# Design review: a minibinder against a type I restriction-modification specificity protein

The target is the type I restriction modification DNA specificity domain-containing protein from Mitsuokella sp. AF21-1AC.

Target sequence: MFPTKEEKVPKIRLKGFTGDWTQEKLINICDYVDYRGKTPSKTTSGIFLVTAKNIKDGYIDYKASQEYISEKDYDKVMHRGMPKIGDVLITTEAPCGNVAQVNKENVALAQRIIKYRGHDHVMDNTYLKYYFLSPEFQNILYAKSSGGTVQGIKGSILHQQEVRFPRYEEQKKIGQYFDRLDTQTSHT

Starting binder: MDYVEEVIEKLREKVKYPGKDFEFIVSTLAKILKKKSKEEVEKLMKEVLDEFIDELEGVEEEQ

The two are predicted to dock like this:
């Protein structure tokens, strides 16, 4: 009875794609970096430091917080892994569960952010962003968050969450459609 | 938001018995469109949504 595959139920798909969707843990389909730890020394100018305050509903608001680190410190601060355009960011607390995608070169990432990067030809980053933003995933994240007055989720719990996905090429098309719909034409 | 629900209804007409994968697509689309004005959605209808809806199809396998 449960868990039954959904093979008996009609499904909607993009034309030309077949095959069942896969369900896998994030830790199995992505590389990730948890930047929790020592707070970097901040400067008045230099490399922009993306904080949890900058991460909104699918985008980075560079005006919400304007903090920097020195250019000399960049490699040290980001030694666990350098952000690349397309990487998916999710906040772990204050706020919990805000999601964005890296869209500029030479940014640093602060604590309370986890960066995900899908494994090549396994998980598309834009698809993953919309999966994290989905009501289903957000409800799961809320249900698994902890804390009395401040909601938060441990990275160890987050990495064990599952994502459902079709083949890589279908993921790319789905993500591209969502991006086209999500992007205002006057703000490129 | 009647204009968002009209788009979602068009998608639901393509599939009689939606599964979890369809509901992910529908709910995510609805969330995106709810952030937009009616006029923005009407523009997107001509530019993107009609194409997206047209590329979707029902898939059934008889065994």
């Amino acid at each position: 009875m449960f868990p039954t595959k959904e093979e008996k139920v009609p499904k909607i798909r993009l034309k030309g794609f077949t095959g069942d969707w896969t369900q896998e843990k994030l830790i199995n389909i992505c590389d990730y970096v948890d930047y929790r730890g020592k707070t970097p020394s901040k400067t008045t100018s230099g490399i922009f430091l993306v904080t949890a305050k900058n991460i909104k509903d699918g985008y980075i608001d560079y005006k919400a917080s304007q903090e920097y680190i020195s250019e000399k410190d960049y490699d040290k601060v980001m030694h666990r892994g350098m952000p690349k355009i397309g990487d998916v960011l999710i906040t772990t607390e204050a706020p919990c569960g805000n999601v964005a995608q890296v869209n500029k070169e030479n940014v640093a990432l602060a604590q309370r952010i986890i960066k995900y990067r899908g494994h090549d030809h396994v998980m598309d980053n834009t698809y993953l962003k919309y999966y994290f933003l989905s009501p289903e995933f957000q409800n799961i994240l809320y249900a698994k968050s902890s804390g009395g007055t401040v909601q938060g989720i441990k990275g160890s719990i987050l990495h064990q969450q599952e994502v459902r996905f079709p083949r890589y090429e279908e993921q790319k098309k789905i993500g591209q459609y969502f991006d086209r719909l999500d992007t205002q034409t006057s703000h490129t | 938001m009647d204009y968002v629900e009209e788009v979602i209804e068009k998608l639901r007409e393509k599939v009689k018995y939606p599964g979890k994968d369809f509901e992910f697509i529908v709910s995510t689309l609805a969330k995106i469109l709810k952030k937009k004005s009616k006029e923005e959605v009407e523009k997107l209808m001509k530019e993107v949504l009609d194409e997206f809806i047209d590329e979707l199809e029902g898939v059934e396998e008889e065994q």

Every structure and outcome here is a computed prediction, with no laboratory measurement behind it.

## Tyrosine 17 to phenylalanine

Given this swap, the candidate is expected to bind about as well as its parent, the starting design. In a binder loop, Tyr17 rests against target Pro10, whereas phenylalanine makes no lasting contact. That contact appears dispensable, and the parent stays.

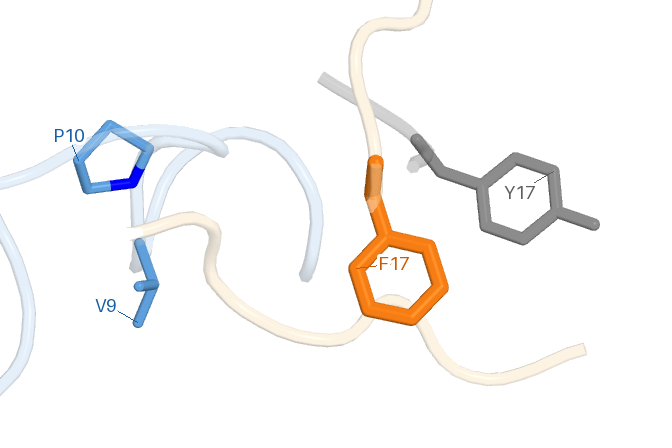
Tyrosine 17 to phenylalanine near target Val9 and Pro10, with the old side chain gray, the new one orange and target residues blue. In every panel, a dashed line is a polar contact in that particular model; the text goes by what most predictions agree on, which may be fewer bonds.

## Aspartate 21 to tryptophan, lysine 35 to tryptophan, phenylalanine 52 to isoleucine

My prediction is that these swaps greatly weaken binding. The parent's Asp21 forms a salt bridge with target Arg164, and its Lys35 with target Asp57 and Asp182, both from helix 2. In helix 3, its Phe52 lies against target Leu14 and Tyr177. Tryptophan cannot replace either charge, but the candidate has no reliable placement, so the cause is uncertain.

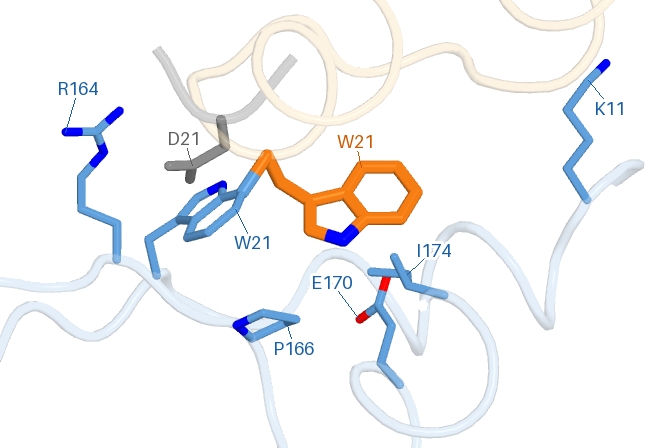
Aspartate 21 to tryptophan, with target Trp21 and Arg164.

## Leucine 29 to asparagine, leucine 49 to proline, glutamate 57 to lysine

The predicted verdict on this set is strongly destabilizing for binding. The parent's Leu29 grazes target Phe178 and Leu181, its Leu49 meets that same leucine, and its Glu57 pairs backbones with target Arg13. The candidate cannot be placed with confidence. Proline may disrupt helix 3, though no swap is isolated.

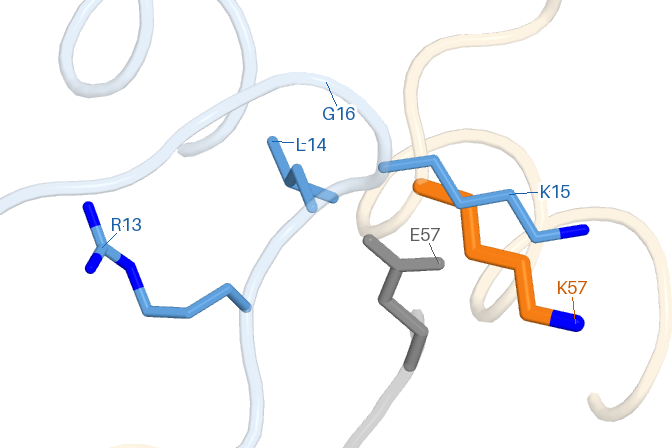
Glutamate 57 to lysine, laid onto the parent's pose, near target Arg13 and Lys15.

## Aspartate 21 to tryptophan, lysine 31 to tyrosine, valine 59 to tryptophan

With these swaps, the candidate is expected to fall short of the parent. Binder Trp21 spreads across target Glu7, Pro10, Trp21 and Arg164 but loses the salt bridge. Binder Tyr31 hydrogen-bonds to the backbone of target Asp57 instead of Leu133, and binder Trp59 to that of target Pro10 instead of Lys11. Salt bridges from binder Lys35 to target Asp57 and binder Glu55 to target Lys173 also disappear. The added aromatic surface apparently fails to repay these losses.

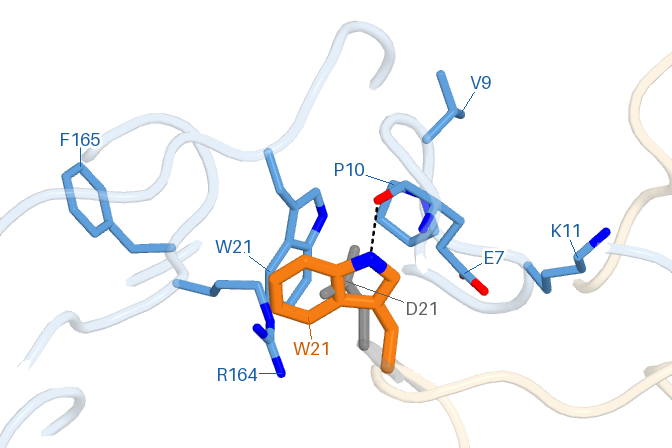
Aspartate 21 to tryptophan, with target Glu7, Pro10, Trp21 and Arg164.

## Glutamate 51 to tyrosine

I predict that this swap leaves binding about unchanged. In helix 3, binder Glu51 hydrogen-bonds to target Tyr177 and pairs with target Arg180. Tyrosine still lies against Tyr177 and bonds to the target's Lys173 backbone as the binder shifts. The salt bridge seems replaceable, and the parent stays.

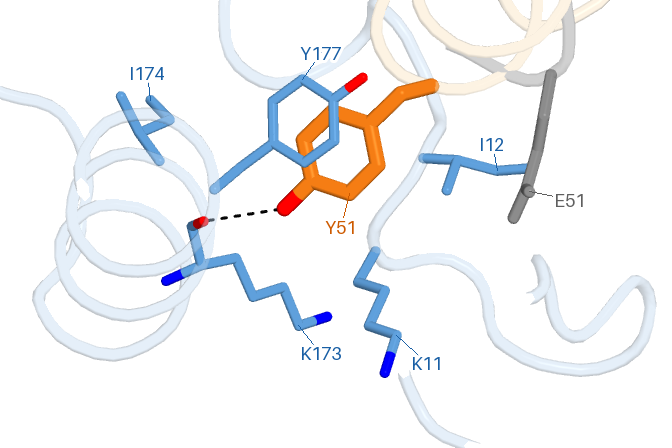
Glutamate 51 to tyrosine, with the old binder laid onto the new pose, near target Lys173 and Tyr177.

## Valine 48 to alanine

This swap is predicted to be neutral for binding. Binder Val48, in helix 3, sits against target Arg180 and Leu181, which alanine only brushes. Either that packing matters little or rearranged contacts elsewhere offset its loss.

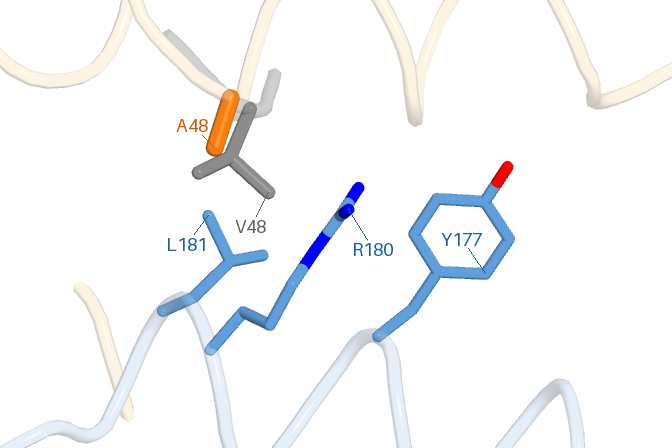
Valine 48 to alanine, with target Tyr177, Arg180 and Leu181.

## Lysine 31 to isoleucine, glutamate 51 to serine, glutamate 60 to isoleucine

Given these swaps, the candidate is expected to bind less well than the parent. Binder Ile31 keeps contact with target Pro135 but cannot make lysine's hydrogen bond to the target's Leu133 backbone. Binder Ser51 retains only the hydrogen bond to target Tyr177, while binder Ile60 gains contact with target Pro10. Both candidates lacking Lys31 fare worse, which hints at its value without proving it.

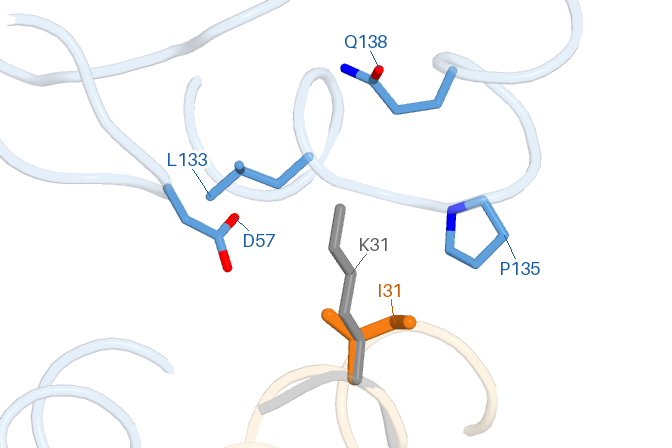
Lysine 31 to isoleucine, with target Leu133 and Pro135.

## Valine 48 to glutamate

My expectation is that this swap makes little difference to binding. Binder Glu48 preserves valine's packing and forms a salt bridge with target Arg180. Binder Glu51 meanwhile loses its hold on that arginine and on target Tyr177, so the new bridge looks like an exchange. The parent stays.

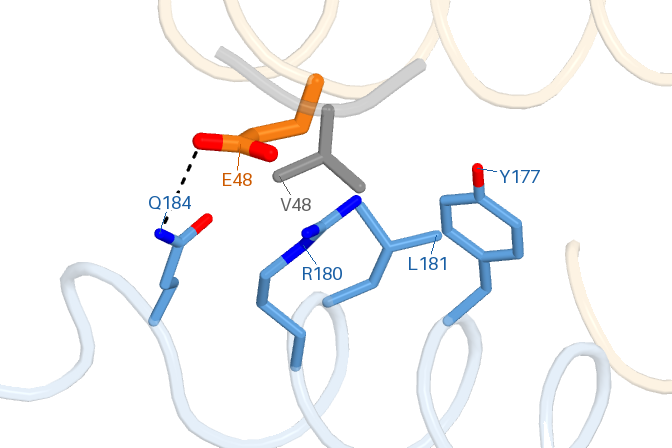
Valine 48 to glutamate, with target Arg180 and Leu181.

## Leucine 29 to isoleucine, glutamate 40 to proline, glutamate 51 to leucine

The prediction for this combination is a large loss of binding. Binder Ile29 sits more fully against target Phe178 and Leu181, and binder Leu51 stays on target Tyr177 without the Arg180 bridge. However, the binder shifts, and its Lys36 and Val48 leave target Leu181. Binder position 40 has no stable contact before or after, so any harm from proline would probably come through helix 3's shape.

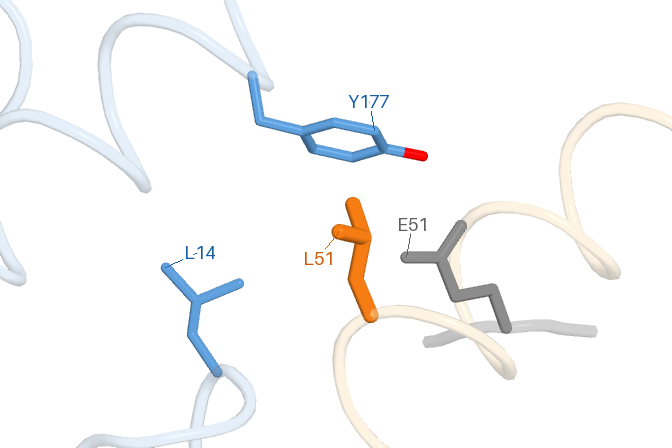
Glutamate 51 to leucine, with the old binder laid onto the new pose, near target Leu14 and Tyr177.

## Phenylalanine 24 to methionine, leucine 44 to proline, glutamate 57 to tyrosine

With these swaps, the candidate is expected to trail the parent. In helix 2, binder Phe24 nestles among target Trp21, Tyr127, Tyr131, Ser134 and Phe178; methionine reaches all but the last. Binder Pro44 gives up leucine's contact with target Leu181, and binder Tyr57 meets target Leu14 but loses the Arg13 backbone pairing. Any of these could contribute.

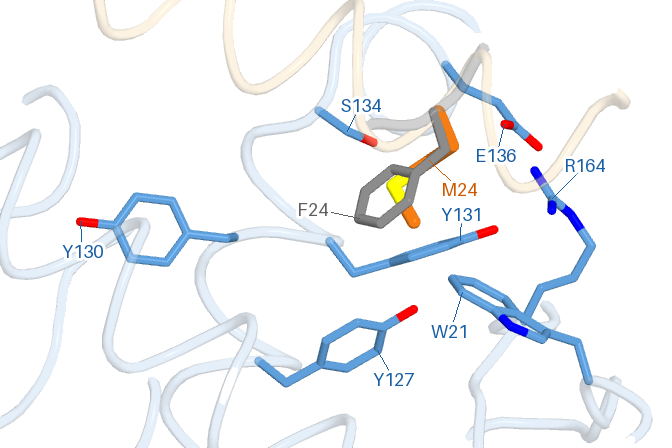
Phenylalanine 24 to methionine, with target Trp21, Tyr127, Tyr131 and Ser134.

## Glutamate 55 to isoleucine

I predict that this swap weakens binding. In helix 3, binder Glu55 pairs backbones with target Lys15, forms a salt bridge with target Lys173 and hydrogen-bonds to target Tyr177. Isoleucine merely rests on Tyr177, and the binder shifts. This site seems to need a polar side chain, so Glu55 stays.

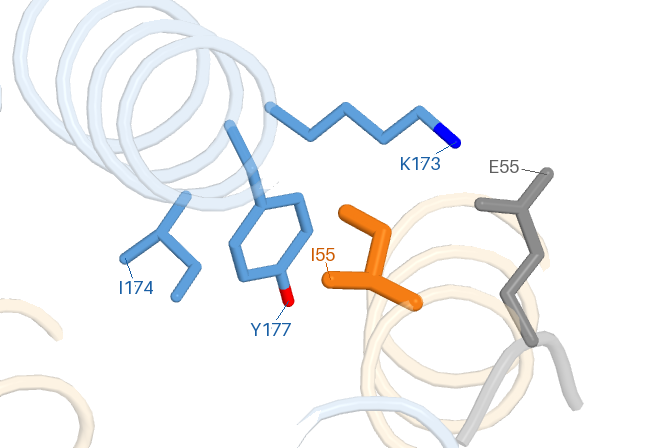
Glutamate 55 to isoleucine, with the old binder laid onto the new pose, near target Lys173 and Tyr177.

## Valine 59 to tyrosine

This swap is predicted to be stabilizing for binding. Late in helix 3, binder Val59 pairs backbones with target Lys11 and touches target Arg13. Tyrosine keeps both, extends its packing to target Lys11 and Ile12, and hydrogen-bonds to target Asp20. A longer reach with a polar tip plausibly explains the gain. This candidate becomes the parent.

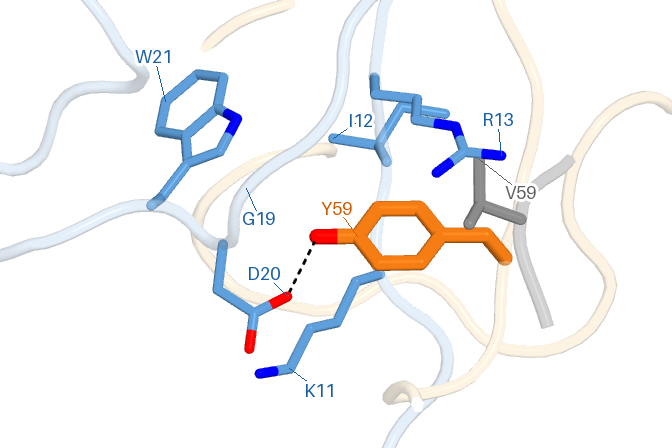
Valine 59 to tyrosine, with target Lys11, Ile12, Arg13 and Asp20.

## Glutamate 55 to aspartate, tyrosine 59 to methionine, glutamate 60 to phenylalanine

Given these swaps, the candidate is expected to surpass the parent. Binder Asp55 drops the links to target Lys15 and Lys173 but, unlike isoleucine, keeps the Tyr177 hydrogen bond. Binder Met59 leaves the target's N-terminal loop to lie along helical Glu170, Lys173 and Ile174. Binder Phe60 meets target Trp21, where glutamate had no stable partner. The end of helix 3 seems to find a better hydrophobic seat, though the credit cannot be divided. All three swaps carry forward in the new parent.

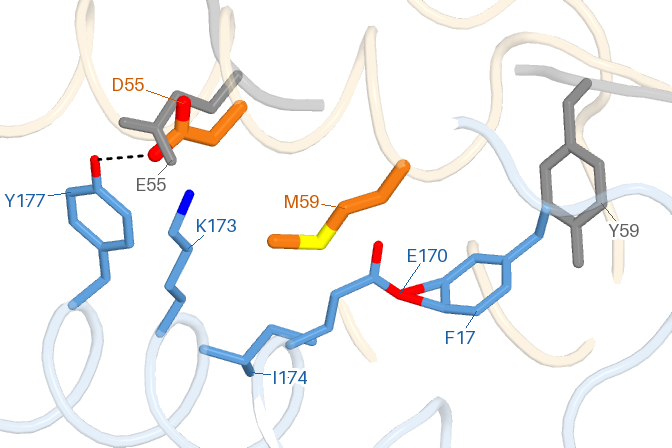
Tyrosine 59 to methionine and glutamate 55 to aspartate, with the old binder laid onto the new pose, near target Glu170, Lys173, Ile174 and Tyr177.

## Threonine 28 to arginine

My prediction is that this swap sharply weakens binding. Binder Thr28, in helix 2, fits against target Tyr130 and Phe178. With arginine, no credible placement emerges. A long, charged side chain probably cannot fit this aromatic surface.

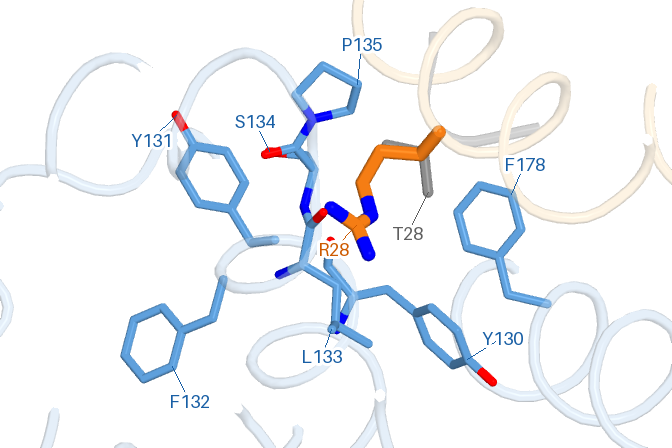
Threonine 28 to arginine, laid onto the parent's pose, near target Tyr130 and Phe178.

## Glutamate 40 to methionine, glutamate 51 to valine, glutamate 62 to glutamine

The predicted verdict on this set is neutral for binding. Binder positions 40 and 62 only skim the target, before and after. Binder Val51 stays against target Tyr177 without glutamate's hydrogen bond or Arg180 bridge, again suggesting that those are optional. The parent stays.

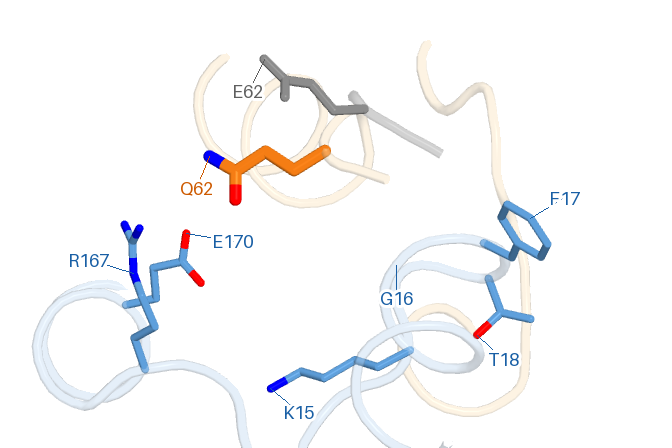
Glutamate 62 to glutamine, near target Phe17 and Thr18.

## Phenylalanine 24 to tyrosine, glutamate 40 to aspartate, phenylalanine 52 to tyrosine

With these swaps, the candidate is expected to fall far short of the parent. Binder Tyr24 keeps phenylalanine's neighbors, and binder Asp40 remains peripheral. Binder Tyr52 holds target Tyr177 but loses target Phe178 and Leu181 as the binder shifts. An added hydroxyl may be costly in either hydrophobic site, but neither is tested alone.

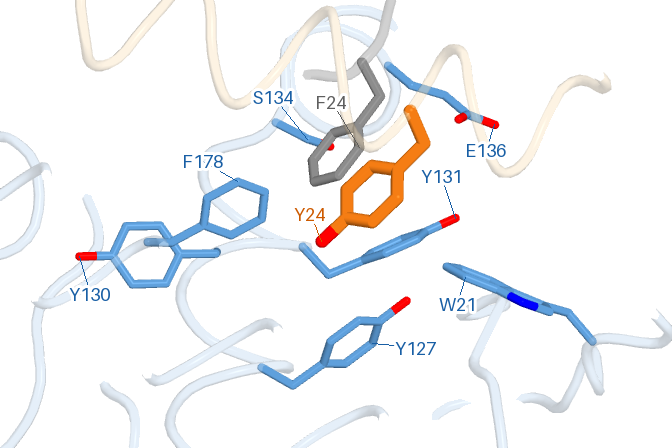
Phenylalanine 24 to tyrosine, with target Trp21, Tyr127, Tyr131 and Ser134.

## Aspartate 21 to asparagine, glutamate 40 to lysine, glutamate 62 to lysine

I predict that these swaps leave binding much as it is. Binder Asn21 stays on target Trp21 and replaces the Arg164 salt bridge with a hydrogen bond. Binder Lys40 meets target Gln184 and binder Lys62 pairs with target Asp20, while binder Lys35 loses its bridge to target Asp182. These changes may cancel, and the parent stays.

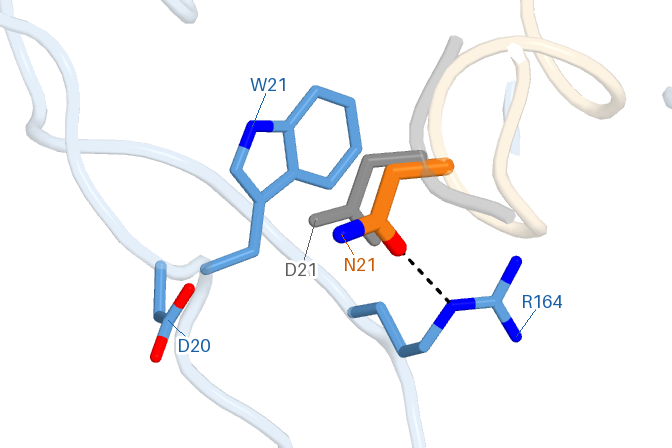
Aspartate 21 to asparagine, with target Trp21 and Arg164.

## The final design

The best design overall differs from the start by glutamate 55 to aspartate, valine 59 to methionine and glutamate 60 to phenylalanine. It has a confidently modelled interface and is predicted to bind far better than the start.

Final binder: MDYVEEVIEKLREKVKYPGKDFEFIVSTLAKILKKKSKEEVEKLMKEVLDEFIDDLEGMFEEQ

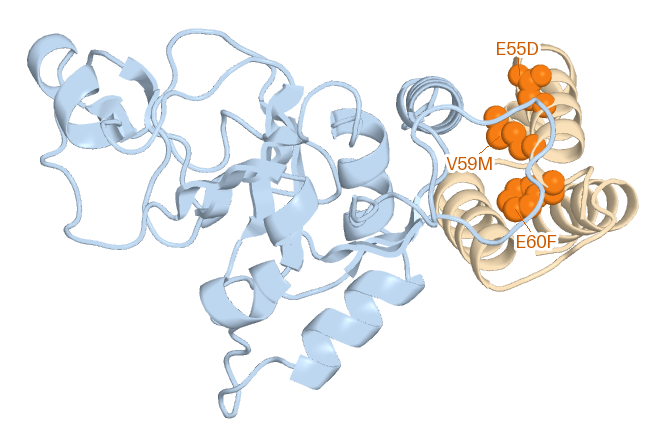
The final complex, with the target pale blue, the binder pale orange and side chains that differ from the start as orange spheres.

## What this target wants

The predictions favor a hydrophobic core spanning binder helices 2 and 3. Binder Phe24 sits among target Trp21, Tyr127 and Tyr131, and compact Thr28 meets target Tyr130 and Phe178. Binder Ile25, Ile32, Leu44, Leu49 and Phe52 together cover target Ile174, Tyr177, Phe178 and Leu181. Binder Met59 and Phe60 extend this surface toward target Ile174 and Trp21.

Around the core, they favor an acidic residue at binder position 55 that hydrogen-bonds to target Tyr177, and a polar one at 21 facing target Arg164. Binder Lys31 and Lys35 seem worth keeping for the target's Leu133 backbone and nearby aspartates. Binder positions 17, 48, 51 and 62 look tolerant.

The clearest swaps to avoid are arginine at binder position 28 and isoleucine at 55. Proline in helix 3, tryptophan at 21 and replacements for Phe24 or Phe52 also accompany weaker predicted binding, though only in combination with other swaps.